# Side-chain swaps in a nanobody against a DUF4252 protein

The target is a DUF4252 domain-containing protein from Bacteroidales, possibly just one domain of it.

Target sequence: MKQNILYKRLAMLFFTIIMTSIVFAQNQLTEQIKRRAAEKVGQMNDYISFMANKNKKANTRLYYKKKALNLFVGCGESYEEDGVRKEGVQMEVTSIKRKTKSRRLMKTYFQSLIDLGYSQVNITSTDIADIKVSQLQKIGENLFVCTCYFEQAFIGYQDGRPIYKDITRKHVKCYVFAEETENGTELMILLGDVTADETRKL

Starting nanobody, numbered sequentially along the chain: QVQLQESGGGLVEAGGSLRLSCLGSGLSISRYYMGWFRQAPGKEREFVASISGRGTTTNYADSVKGRFTISRDNAKNTVYLQMSSLKPEDTAVYYCAGRRYLRWDVWGQGTQVTVSS

The predicted pose of the binder on its target:
Amino acid sequence: MKQNILYKRLAMLFFTIIMTSIVFAQNQLTEQIKRRAAEKVGQMNDYISFMANKNKKANTRLYYKKKALNLFVGCGESYEEDGVRKEGVQMEVTSIKRKTKSRRLMKTYFQSLIDLGYSQVNITSTDIADIKVSQLQKIGENLFVCTCYFEQAFIGYQDGRPIYKDITRKHVKCYVFAEETENGTELMILLGDVTADETRKL
Amino acid sequence: QVQLQESGGGLVEAGGSLRLSCLGSGLSISRYYMGWFRQAPGKEREFVASISGRGTTTNYADSVKGRFTISRDNAKNTVYLQMSSLKPEDTAVYYCAGRRYLRWDVWGQGTQVTVSS
Repeated sequence: MKQNILYKRLAMLFFTIIMTSIVFAQNQLTEQIKRRAAEKVGQMNDYISFMANKNKKANTRLYYKKKALNLFVGCGESYEEDGVRKEGVQMEVTSIKRKTKSRRLMKTYFQSLIDLGYSQVNITSTDIADIKVSQLQKIGENLFVCTCYFEQAFIGYQDGRPIYKDITRKHVKCYVFAEETENGTELMILLGDVTADETRKL
Repeated sequence: QVQLQESGGGLVEAGGSLRLSCLGSGLSISRYYMGWFRQAPGKEREFVASISGRGTTTNYADSVKGRFTISRDNAKNTVYLQMSSLKPEDTAVYYCAGRRYLRWDVWGQGTQVTVSS
């Protein structure tokens, strides 16, 4: 009788220790994934700033367009989600001057940044450390999604004078491909559509 | 360089069965959703079936549900399509494909399936 009670108490303690260790390991992987997602968004924002920067040479700006597109599912070209073919990831575009939002293929949007008619363009974005990342949601075998939230300030200049300023609150879908191997979890993070939630005067 | 090679096509009578195979070479299929597509003369290529990397999730086009079964053997680096109750409208070139990161970017050469009435 007393030995059975002792075994039950020891079994409960062992179970509790195992459950606590499992939760800790899951939290560490989740936080690593969120940091990686924020870093990928930071890379996108850096490349956006570089391709829009009129002080950089044309070939350099086109190079950053290519690098930015490679951060996205489909690399700016078609992909398939839930059996639906999509022509490519999209950027939602808005401004203070426009009443409606519109969506552009990301490759088209990046080219339009390069081709802007301003004499100079300054795009600044939320620092990586301040990018907020949602909880992960599993949407398939080895596939999760989360959302990253950030802001972008846009300043367009003509002959050294700012003639347009806004700030836009955005979010971007992040696809997380997590593959279990003998040596641990292999991760690949690719970006999806970018949504413009709110644009205001800067 | 061929990374996916289909086999098992041929001529079969309506109501018959065929098993298609797709062998990966120079490519580990275990990291891919694998799928079968088909293209009849004068038609666009259409989705037939897919299977996740570990085989836990399968999907089928409505036109083949209940008649076709996709499976995989990752140790043999091979994916299969078991076709039963074949109909003349199943006549097509069948392609094996691999999807990683939401794109079907690896394709086989195709194998002809012809269903006679």

Every structure here is a computed model of the two proteins together, so the binding outcomes are predictions, not measurements.

## Trial 1: R99M/L102F

Both swaps fall in the binder's CDR3. R99 forms a salt bridge with target E80, while L102 rests against target V73, Y79, Y175 and F177 and makes a backbone-to-backbone hydrogen bond with E80.

The pair ranks worse than the starting design, which stays as the baseline. F102 keeps leucine's contacts and also reaches target E80, E81 and L143, but M99 only grazes E80. The missing salt bridge is a plausible cause, though neither swap is isolated.

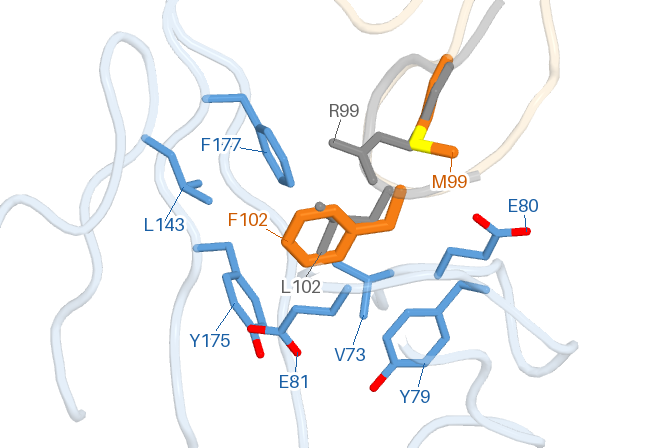
R99M/L102F near target V73, Y79, E80, Y175 and F177, with old side chains in gray, new ones in orange and target residues in blue. In every panel, a dashed line is a polar contact in that particular model; the discussion ignores those that don't recur across predictions.

## Trial 2: R31Y/T57R

In CDR1, binder R31 lies against target E179 and forms salt bridges with E179 and E186. Binder T57, in CDR2, has no lasting contact with the target.

The result is a large predicted loss, and the variant cannot be placed reliably on the target. Tyrosine cannot form those salt bridges, but the arginine at 57 could also be responsible.

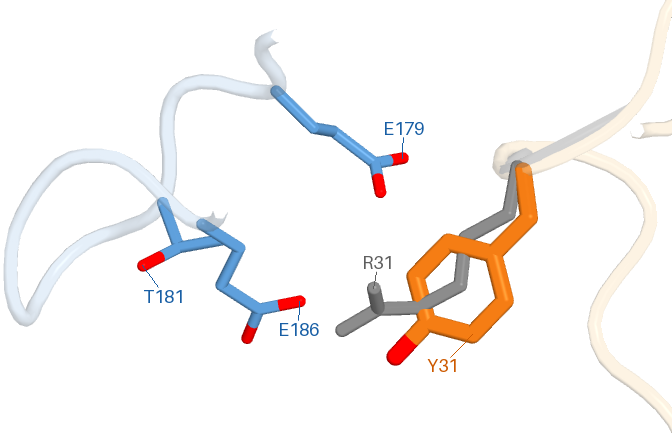
R31Y, overlaid on the baseline's pose, near target E179, T181 and E186.

## Trial 3: R99E/L102I

These swaps reverse the binder charge that pairs with target E80 and reshape the leucine lying against target V73, Y79, Y175 and F177.

Together they are expected to reduce affinity sharply, and no dependable complex emerges. Glutamate at 99 would probably repel E80, while isoleucine, which branches closer to the backbone than leucine, may fit poorly.

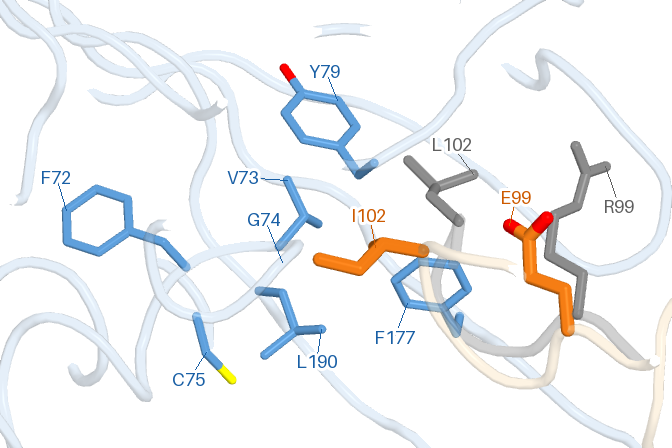
R99E/L102I, overlaid on the baseline's pose, near target V73, Y79, F177 and L190.

## Trial 4: S52K

Binder S52, in CDR2, makes a hydrogen bond to E141 in a target loop.

Lysine here ranks worse. Despite its complementary charge, K52 finds no stable partner, and binder R54 loses its backbone hydrogen bond and close fit with E141, along with its hydrogen bond to target N142. A new salt bridge from binder R100 to target E186 does not compensate. The long side chain likely unsettles a loop that serine holds close.

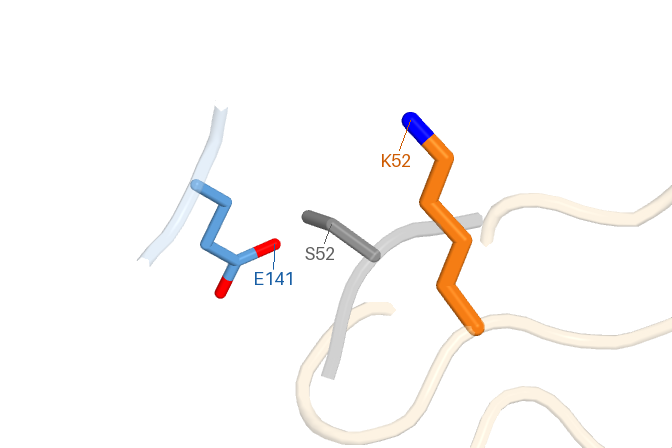
S52K beside target E141.

## Trial 5: L102R

This time binder L102 changes alone, at its seat against target V73, Y79, Y175 and F177.

The variant ranks far worse, with no trustworthy binding geometry. Although the target offers many glutamates, this patch is aliphatic and aromatic, and pressing a charged group into it is probably costly.

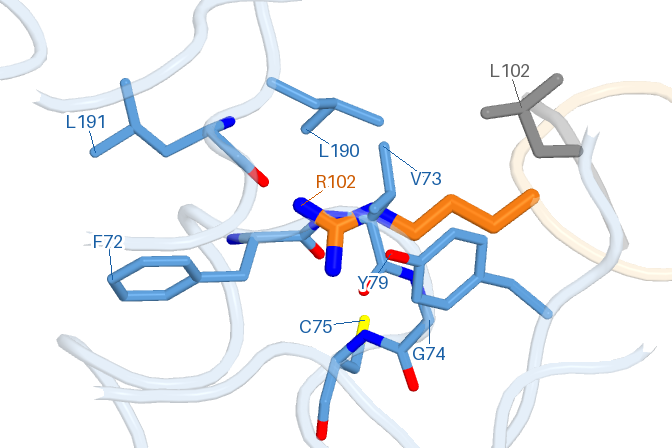
L102R, overlaid on the baseline's pose, near target F72, V73, Y79 and L190.

## Trial 6: R31H/L102I

Histidine replaces the binder arginine that bridges to target E179 and E186, and isoleucine replaces the leucine on the target's hydrophobic patch.

A large predicted loss follows, and the binder's position is uncertain. Both variants containing I102 have fared badly, which casts suspicion on its shape. However, the shorter, mostly neutral histidine could matter too.

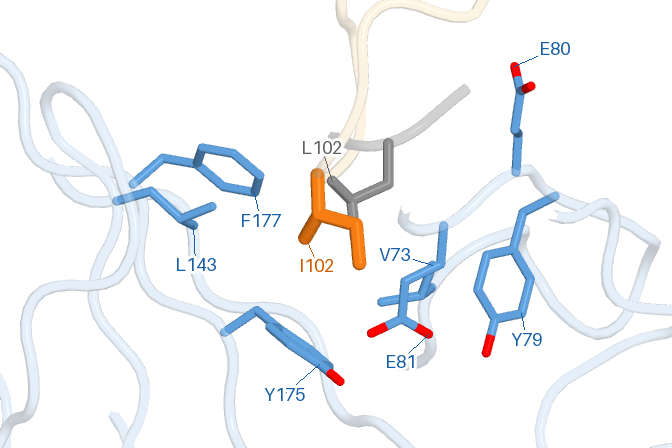
L102I near target V73, Y79, Y175 and F177.

## Trial 7: R54K/R99K

Binder R54 lies against target E141, forms a salt bridge and a backbone hydrogen bond with it, and hydrogen-bonds to N142. Binder R99 pairs with target E80.

The two lysines are expected to enhance affinity, and this design becomes the baseline. K99 preserves the E80 salt bridge. K54 keeps the backbone bond and the packing with E141 but gives up the salt bridge and the N142 bond. The contacts do not explain the gain, and neither swap can claim it alone.

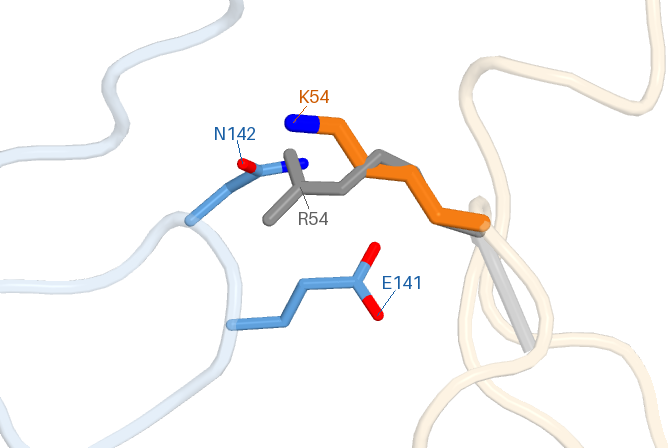
R54K beside target E141 and N142.

## Trial 8: W104Y

Binder W104, in CDR3, donates a hydrogen bond to target E80.

Tyrosine is expected to reduce affinity greatly, leaving no well-defined complex. It can also donate a hydrogen bond, but from a different position on a smaller ring. Tryptophan's geometry may be needed to reach E80 or to support the loop.

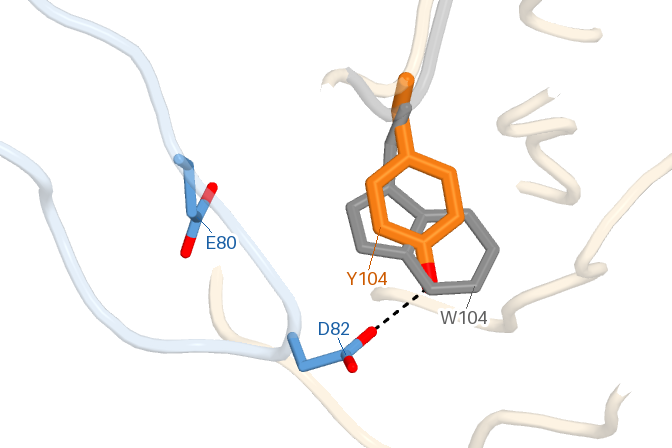
W104Y near target E80 and D82.

## Trial 9: G53Q

Binder G53 sits in CDR2, only brushing target E141.

The swap brings a predicted gain and joins R54K/R99K in the baseline. Q53 makes a backbone hydrogen bond to E141, binder S52 and T56 both settle against that residue, and T56 adds a backbone bond of its own. Binder R103 loses its hydrogen bond to target G74. Replacing flexible glycine may steady CDR2 in a shape that cups the glutamate.

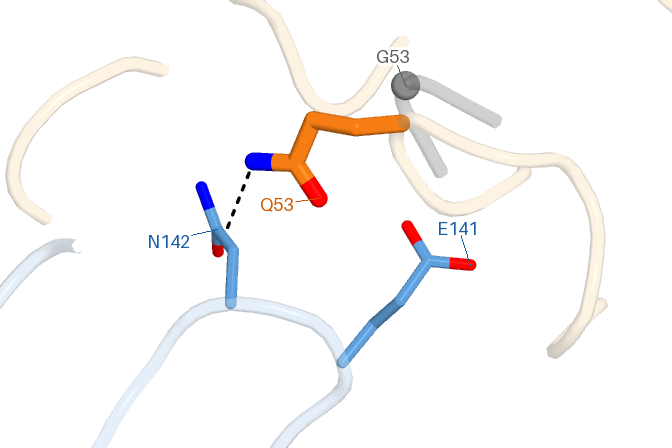
G53Q beside target E141 and N142.

## Trial 10: R31T/L102Y

Binder R31 still bridges to target E179 and E186, and binder L102 still lies on the patch around target Y79 and F177.

With both replaced, the design ranks far worse and has no reliable placement. Threonine removes the charge at 31, while tyrosine brings a polar hydroxyl to a hydrophobic site. Either could contribute.

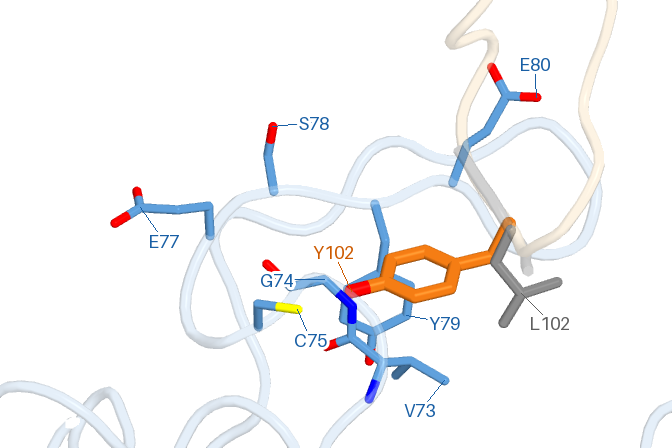
L102Y, overlaid on the baseline's pose, near target V73, G74, Y79 and E80.

## Trial 11: K99R/R100Y

In this baseline, binder K99 holds target E80 through a salt bridge and a hydrogen bond to its backbone. Next door, binder R100 forms a salt bridge with target E179.

The predicted loss is large, and the modelled binding mode is doubtful. The starting design accommodated R99, so removing the charge at 100 is the likelier cause, though it is not tested alone.

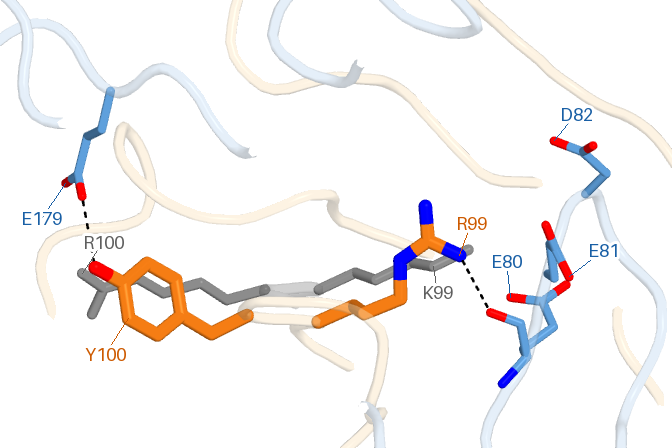
K99R/R100Y near target E80, E81, D82 and E179.

## Trial 12: S28I/K99M

Binder S28, in CDR1, has no consistent target partner, whereas K99 engages both the side chain and backbone of target E80.

These swaps are expected to reduce affinity. I28 makes no regular contact either, and M99 leans on E80 without either polar interaction. Binder L102 also loses touch with target V73. As in trial 1, methionine offers length without charge, which probably accounts for the loss.

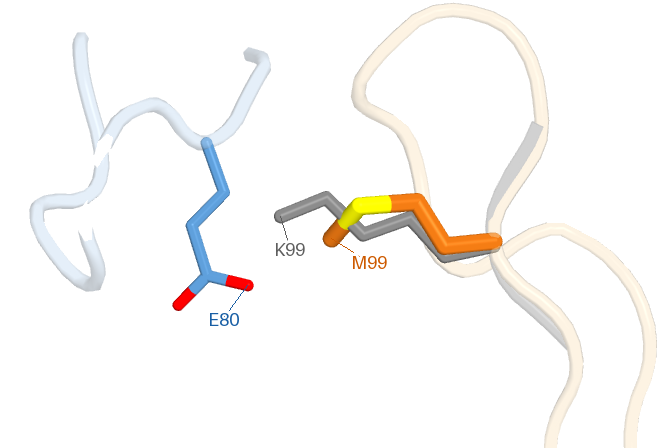
K99M beside target E80.

## Trial 13: T56S/K99Y

Binder T56 nestles against target E141 and hydrogen-bonds to it through side chain and backbone. Binder K99 is paired with target E80.

This combination ranks far worse. Y99 hardly reaches E80, S56 has no persistent contact, and binder S52 and Q53 lose their bonds to E141. Two anchors weaken together, so the damage cannot be assigned to one swap.

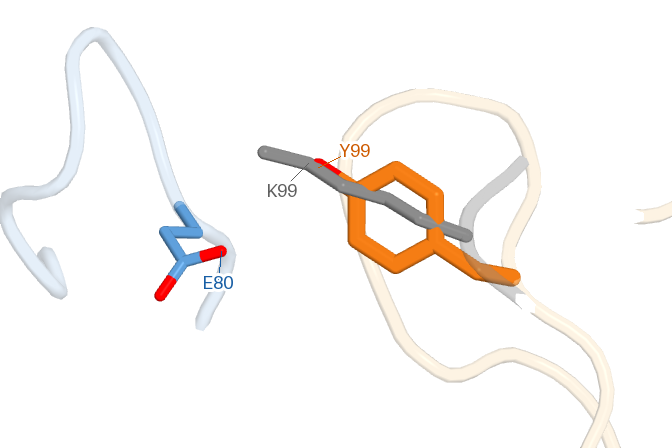
K99Y beside target E80.

## Trial 14: L102F

Phenylalanine now comes alone, replacing the binder leucine that touches target V73, Y79, Y175 and F177.

Predicted affinity is essentially unchanged, and the baseline keeps leucine. F102 retains the backbone bond with target E80 and adds packing against E80, E81 and L143. The patch apparently accepts a larger nonpolar group without rewarding it. That points toward R99M as the problem in trial 1, albeit on a different baseline.

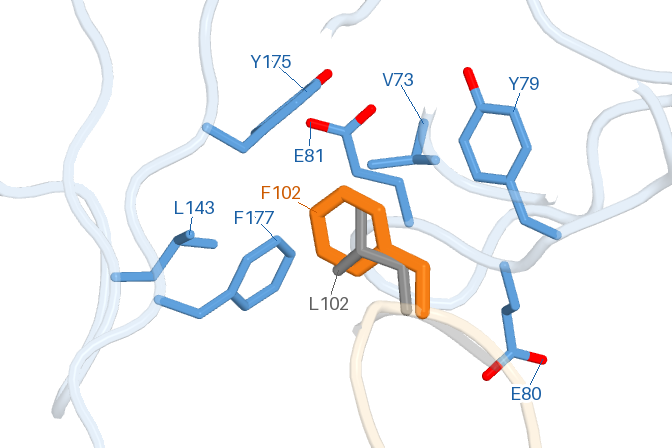
L102F near target V73, Y79, E80, L143, Y175 and F177.

## Trial 15: R31V/T56S

Valine replaces the binder arginine that bridges to target E179 and E186, and serine replaces the threonine resting against target E141.

The pair ranks better and is carried into the baseline. V31 sits against E179, S56 keeps both hydrogen bonds to E141 while shedding the packing, and binder Q53 now touches target N142. Neither swap is isolated, but the salt bridges at 31 appear dispensable here. The result also suggests that K99Y drove the loss in trial 13.

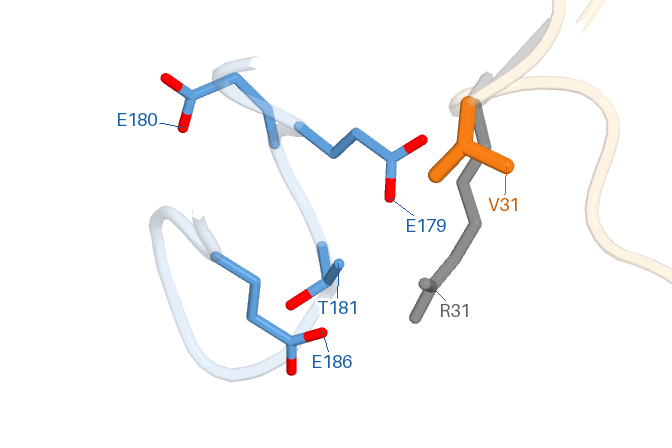
R31V near target E179, E180, T181 and E186.

## Trial 16: K54R/L102F

Binder K54 lies against target E141 and E180, with a backbone hydrogen bond to E141. Binder L102 occupies its usual hydrophobic site.

The outcome is a large predicted loss, even though both new residues make extra contacts. R54 gains a salt bridge with E141 and hydrogen bonds to its backbone and to N142, but comes close to positively charged target K138. Binder S56 and K99 each lose a hydrogen bond. Since L102F was neutral earlier, the arginine is the stronger suspect, perhaps through repulsion.

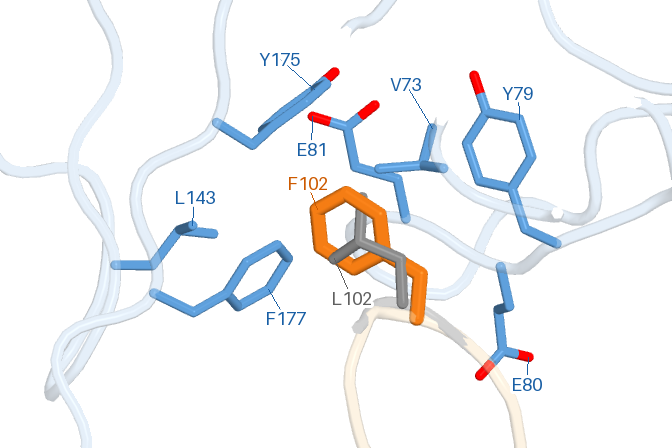
L102F near target V73, Y79, E81, L143, Y175 and F177.

## Trial 17: R103L

Binder R103, in CDR3, lies along target G74 and Y79 and hydrogen-bonds to the backbone of S78.

Leucine is expected to reduce affinity substantially, and the complex can no longer be modelled with confidence. Arginine probably suits this spot because it combines a long surface for packing with a polar tip, which leucine lacks.

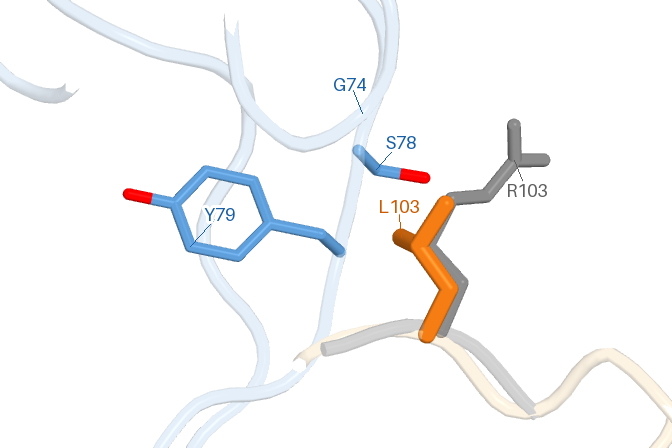
R103L near target G74, S78 and Y79.

## Trial 18: K54R

Arginine alone replaces the binder lysine that sits against target E141 and E180.

The variant ranks far worse, with no credible placement, and is not kept. This swap is therefore sufficient for a loss like that in trial 16. The starting design accommodated R54, so the reshaped CDR2 may leave less room for it or steer it toward target K138.

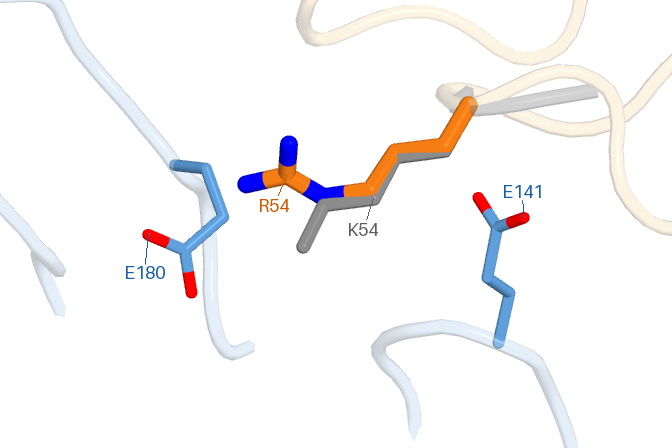
K54R, overlaid on the baseline's pose, near target E141 and E180.

## The final design

The best design comes from trial 15 and carries R31V/G53Q/R54K/T56S/R99K. It ranks far better than the start, and its predicted interface is confident.

Final sequence: QVQLQESGGGLVEAGGSLRLSCLGSGLSISVYYMGWFRQAPGKEREFVASISQKGSTTNYADSVKGRFTISRDNAKNTVYLQMSSLKPEDTAVYYCAGKRYLRWDVWGQGTQVTVSS

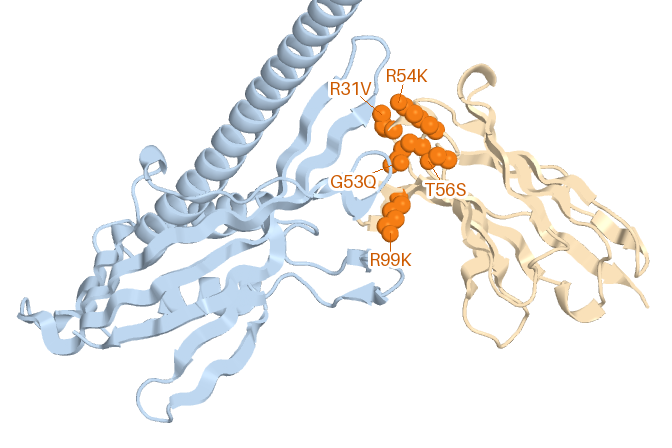
The final complex, with the target in pale blue, the binder in pale orange and side chains that differ from the start as orange spheres.

## What this target wants from a binder

The predictions favor a hydrophobic center in CDR3. Binder L102 covers target V73, Y79, Y175 and F177, while Y101, never swapped, lies against F177, M188 and L190. Phenylalanine is tolerated at 102, but arginine is disfavored, as are the tested pairs containing isoleucine or tyrosine there.

Around that center, the models favor well-placed charges and hydrogen bond donors: K99 and W104 for target E80, R100 for E179, and R103 for the backbone of S78. Every variant that removes the positive charge at 99 or 100 ranks worse, though always alongside another swap. Tyrosine at 104 and leucine at 103 each bring a large predicted loss.

In CDR2, the favored arrangement surrounds target E141 with hydrogen bonds from small polar residues at 52 and 56 and the backbones of Q53, K54 and S56. Lysine at 52 and, in the final loop, arginine at 54 are best avoided. In CDR1, a compact valine at 31 can rest against target E179 without any salt bridge. Even on this glutamate-rich surface, the predictions favor positive charge only where it fits.